# A nanobody against an Ada metal-binding domain

The surface covered by this nanobody consisted mainly of loops near the C-terminus of an Ada DNA repair metal-binding domain-containing protein from Thermodesulfobacteriota. It offered hydrophobic side chains, charged groups and exposed backbone. All structures were computed, and every statement about binding rested on a prediction of interface quality, not a measurement.

Target: MQPRRNYPTRYLGDANPNRKRHVHDLANEKPSCAIHAIEWAHNAVTFGTKEEAYAAGYTPCVFCMPYERGAD

Starting nanobody: EVQLVESGGGLVQTGDSLRLSCAASGSTSGISIMAWFRQAPGKQRELVARVFSDGSTRYADFAKVRFTISRDTAKQTVYLQMSSLRPEDTAVYYCAVFAGDDPYWGQGTQVTVSS

The two are predicted to dock like this:
């Protein structure tokens, strides 16, 4: 059993300046989300809602948010 | 439980077309999304296209012009028509279906585009 991540919000953005910025649903995290790599690179940003992430220019991750029409 | 069998990959030349097929079998009644992904060596697996249960489609930006996803509901089969292929399209192409939280994946089919 993996420890739960200690973020105050459900949604985590990857602020990587060199790639498309994805937002992840931590309540539905998948191995392909690679959250560890986001944390290692110090790129984690948090959002209270998916709509806040979208307004900030983040795209839903298709692995943990597959039913979002804009996910990739 | 869903089983996926991909076909249609191969070695082709720049400018060629290929049609990939993926047949789903087993407990298919809950499938809401059928999709194609691809993974080139040393790169992350990336979405190519999705088709939803209502028939609507979504494409990655690189695929919008040259690729078409379609679904034959009677055969529970999803297709990817690829045209004007380029060397950068070289990858293993994976079929995926979403019927709940976790997707089911096919084994992948290799597409190699020579210059």

Numbering ran sequentially along each chain, without an antibody scheme. The nanobody's framework covered target V62 and F63, CDR2 faced the stretch from P66 to A71, and CDR1 and CDR3 met at target Y67. Each candidate was made from the best design so far, called the reference, and compared with it. Mutated residues always belonged to the nanobody.

## The loops around target Y67

The first candidate carried S56G+F98I. In CDR2, S56 had hydrogen-bonded to target R69, while F98 in CDR3 lay against P66 and Y67. It ranked worse than the start and could not be placed reliably on the target. Losing a hydroxyl, an aromatic ring or both may have been responsible.

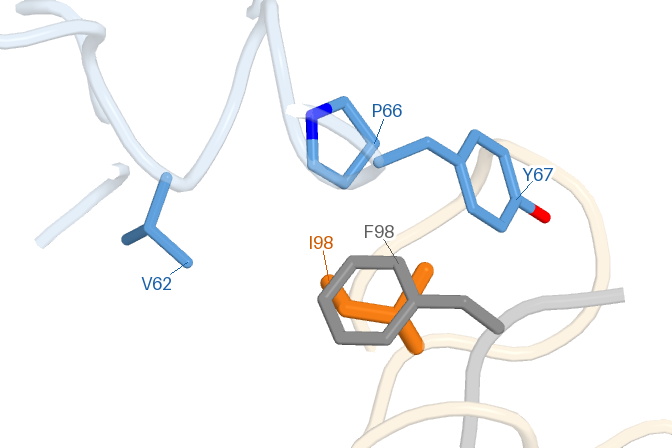
F98I near target V62, P66 and Y67, with the old side chain gray, the new one orange and target residues blue. Dashes in these pictures mark polar contacts in a single prediction; the description keeps to bonds found in a majority of the models.

I33L+D101L changed a CDR1 residue resting on target Y67 and a CDR3 residue that only grazed N28 and K30. Predicted affinity rose sharply, and this became the reference. L33 reached both P66 and Y67, and L101 packed against N28 and Y67. Nanobody S32 and F52 also engaged Y67, although F98 lost it, and P103 met target K30. Enclosing the tyrosine in nonpolar side chains probably helped.

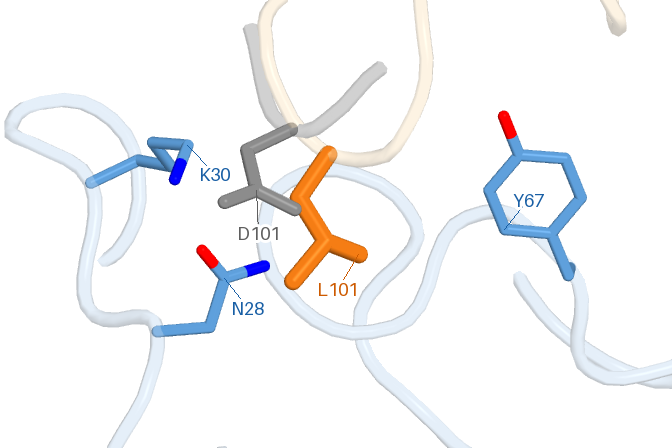
D101L beside target N28, K30 and Y67.

S32A+L33Q altered the serine now hydrogen-bonded to target Y67 and the leucine covering P66 and Y67. The candidate scored far below the reference, with no dependable binding mode. A polar amide plausibly suited those rings poorly, though the missing hydroxyl could also have mattered.

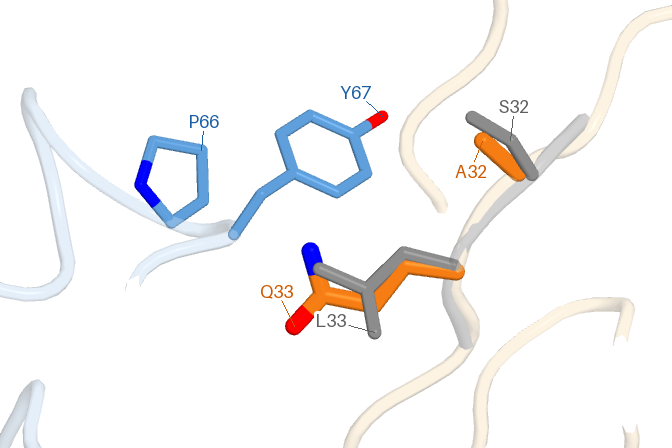
S32A+L33Q overlaid on the reference pose, with target P66 and Y67.

In G100F+L101H, the glycine had bonded to target Y67 through its backbone, and the leucine had touched N28 and Y67. The pair ranked much worse. The backbone bond survived and nanobody D54 gained a salt bridge to R69, but H101 left Y67, keeping N28 and forming a backbone hydrogen bond with K30. These polar gains apparently did not make up for lost packing or the added bulk at 100.

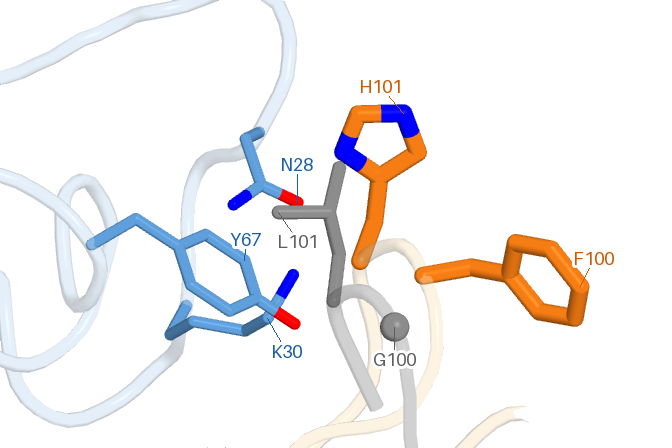
G100F+L101H near target N28, K30 and Y67.

L33N+L101M replaced both leucines flanking target Y67. Predicted affinity fell steeply, and the model gave no trustworthy placement. Methionine kept position 101 nonpolar, so suspicion rested more on the amide at 33, although neither mutation was tested alone.

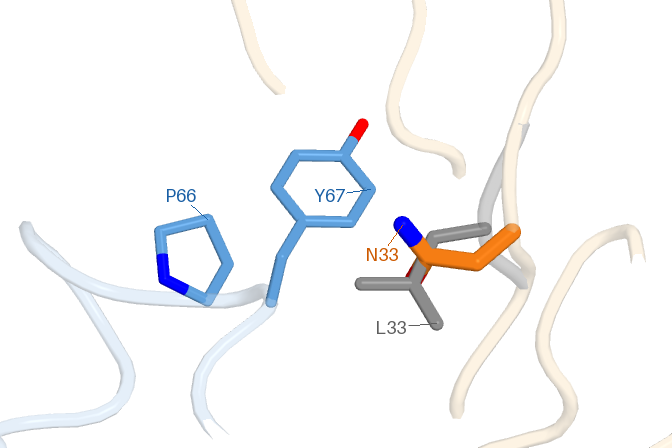
L33N overlaid on the reference pose, with target P66 and Y67.

## CDR2 and the neighboring loops

R50K+F52Y made two conservative substitutions. R50 had hydrogen-bonded to the backbone of target P66, E68, R69 and A71, and F52 had leaned on Y67. This candidate scored far below the reference. K50 missed P66, while Y52 turned to R69 and the E68–R69 backbone. Nanobody F98 regained Y67 and D102 paired with K30, but L101 lost Y67 and P103 lost K30. Lysine probably could not match the reach of arginine's branched hydrogen-bond donors, and the new hydroxyl may have drawn the ring out of place.

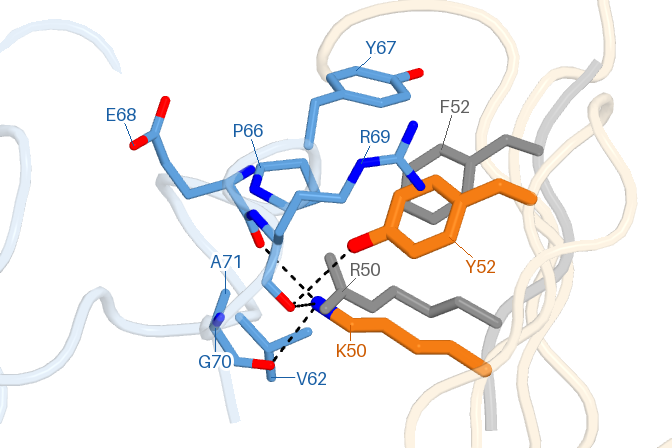
R50K+F52Y along target V62 and the P66–A71 stretch.

L33V+F52R changed two more contacts with target Y67, the leucine also touching P66. It ranked far worse, and its position on the target was uncertain. Valine may have been too short, and arginine brought positive charge to a site near target R69.

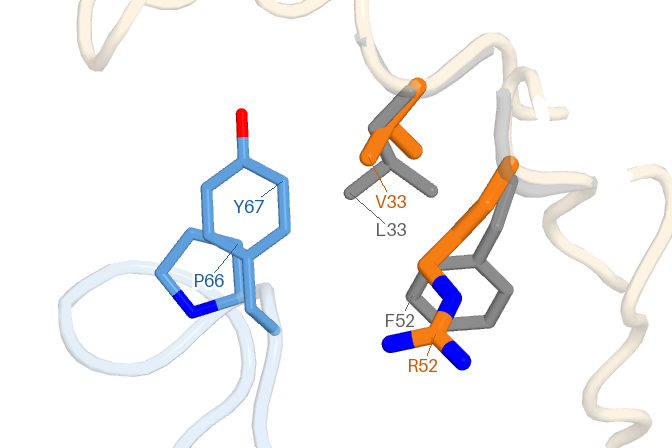
L33V+F52R overlaid on the reference pose, with target P66 and Y67.

G100P+L101F revisited the backbone bond to target Y67 and the leucine between N28 and Y67. Predicted affinity fell. P100 retained the bond, presumably through its carbonyl, while F101 touched Y67 but not N28. Either that lost contact or proline's rigidity could have explained the decline.

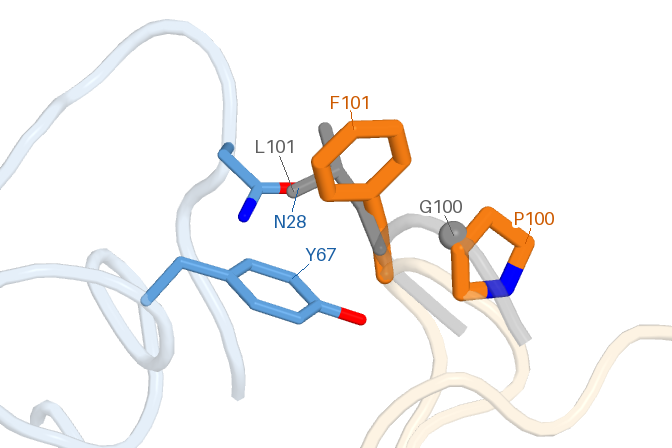
G100P+L101F beside target N28 and Y67.

With F52Y+P103N, the affected residues had rested on target Y67 and K30, respectively. The result ranked much worse, without a reliable pose. Tyrosine at 52 had now appeared in two poor candidates, though removing proline might also have loosened CDR3.

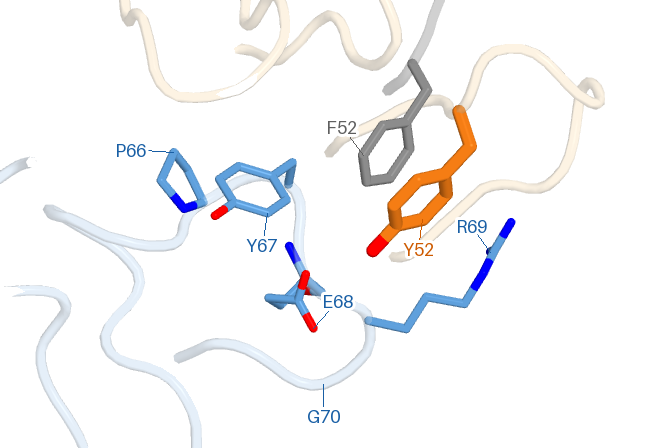
F52Y beside target P66 through G70.

## CDR3 at target P66 and CDR2 at target R69

F98Y+L101Y placed tyrosines where phenylalanine had touched target P66 and leucine had touched N28 and Y67. It scored above the reference and replaced it. Y98 stayed on P66, and Y101 spanned N28, P66 and Y67. Nanobody F52 added packing on R69, and D54 and D102 formed salt bridges with R69 and K30, while the P103–K30 and W105–F63 contacts disappeared. Aromatic rings pack well against proline, so broader coverage of P66 was a plausible benefit.

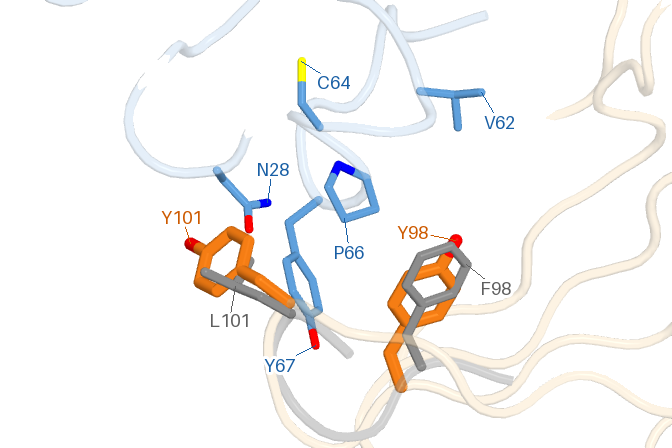
F98Y+L101Y among target N28, V62, C64, P66 and Y67.

R50G+S56Y replaced the arginine that gripped the target backbone and the serine bonded to R69. Predicted affinity dropped sharply, and no convincing pose emerged. Glycine could supply none of arginine's side-chain hydrogen bonds, and tyrosine may have crowded R69.

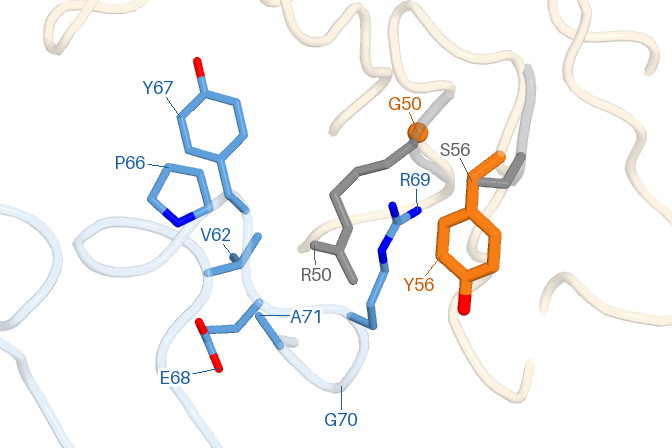
R50G+S56Y overlaid on the reference pose, with target V62 and P66 through A71.

S56G+G100P combined mutations at the hydrogen bond to target R69 and the backbone bond to Y67. It ranked far worse. G56 made no consistent contact, and although P100 kept its bond, neighboring Y101 lost P66. Proline may have shifted the loop, compounding the loss of the serine hydroxyl.

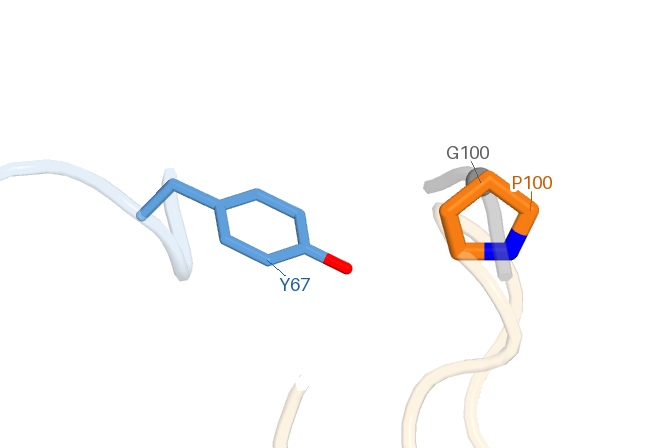
G100P beside target Y67.

## The rim of the Y67 site

S32K+A99L changed a serine hydrogen-bonded to target Y67 and an alanine that scarcely reached it. The candidate ranked better and was carried forward. K32 packed against Y67, perhaps using its long hydrocarbon stem, so the serine's hydrogen bond was evidently replaceable. L99 remained marginal, and its contacts did not explain the gain.

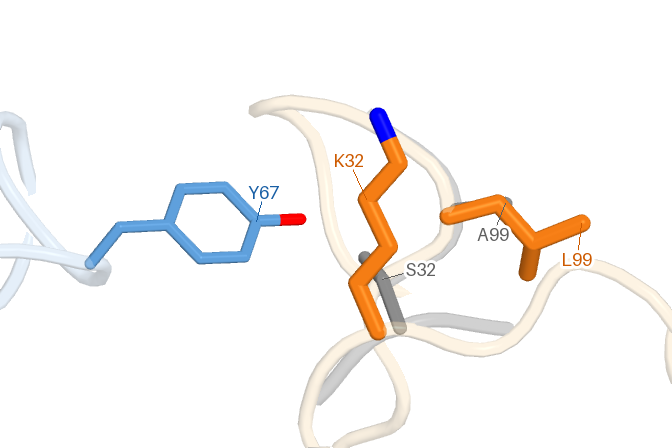
S32K+A99L near target Y67.

D54G+L99F removed the aspartate paired with target R69 and enlarged the peripheral leucine near Y67. It scored far below the reference and lacked a well-defined pose. The missing salt bridge was a likely cause, though phenylalanine could also have disturbed CDR3.

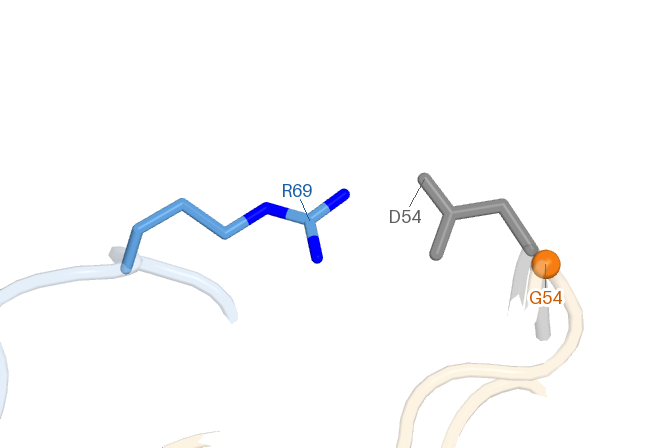
D54G overlaid on the reference pose, with target R69.

K32R+L99R put arginines in place of the lysine lying on target Y67 and the leucine skirting it. Predicted affinity fell a long way, with no secure placement. Two bulky cationic groups may have fitted poorly here, but no modelled contacts could confirm this.

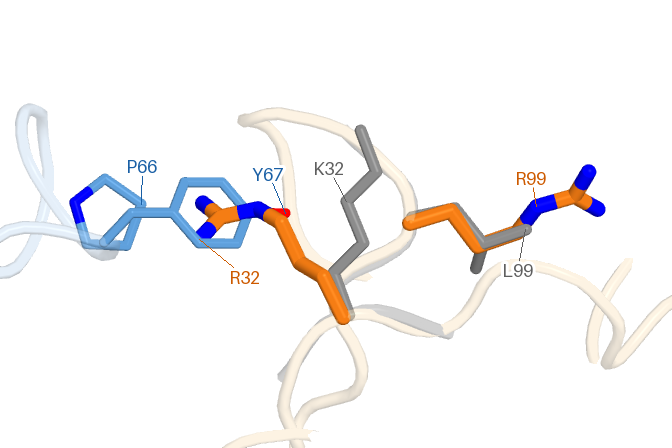
K32R+L99R overlaid on the reference pose, with target P66 and Y67.

## The aromatic contacts on either side of Y67

F52R+Y101D exchanged two rings for charges. F52 had covered target Y67 and R69, and Y101 had covered N28, P66 and Y67. The candidate ranked far worse and adopted a different pose. R52 paired with target D72 but approached the like-charged K20, while D101 formed a salt bridge with R69 and touched G70. The new ion pairs seemed a poor substitute for aromatic packing.

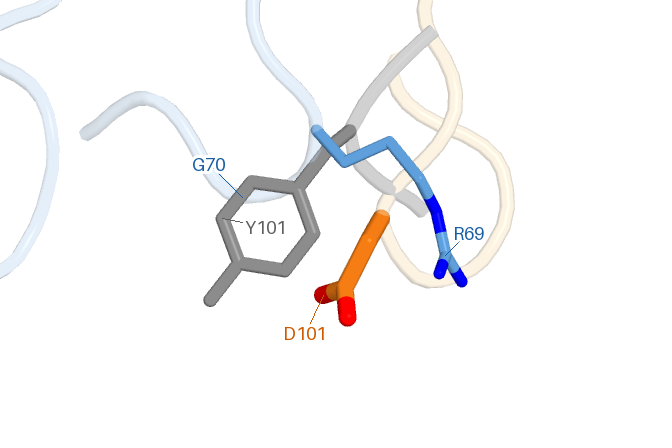
Y101D near target R69 and G70, with the previous nanobody overlaid on the new pose.

## What the predictions favored

The best design carried S32K+I33L+F98Y+A99L+D101Y. It ranked far better than the start and had a confidently predicted interface.

Final nanobody: EVQLVESGGGLVQTGDSLRLSCAASGSTSGIKLMAWFRQAPGKQRELVARVFSDGSTRYADFAKVRFTISRDTAKQTVYLQMSSLRPEDTAVYYCAVYLGYDPYWGQGTQVTVSS

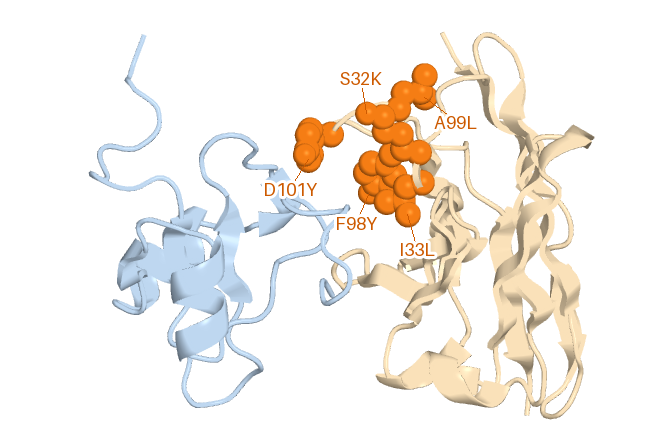
The final complex, with the target pale blue, the nanobody pale orange and side chains differing from the start as orange spheres.

Because mutations came in pairs, individual preferences remained inferences. The predictions favored surrounding target P66 and Y67 with nonpolar surface: leucine at nanobody position 33, phenylalanine at 52, tyrosines at 98 and 101, and lysine's stem at 32, with G100 supplying a backbone hydrogen bond. Framework F37 and L47 covered target V62, and F37 also covered F63.

Around that center, the favored design used R50 to hold the target backbone, D54 and S56 to bond with R69, R58 to pack against it, and D102 to pair with K30. The predictions argued against amides or valine at 33, replacing R50 or F52 even conservatively, glycine at 54 or 56, proline or phenylalanine at 100, and aspartate at 101.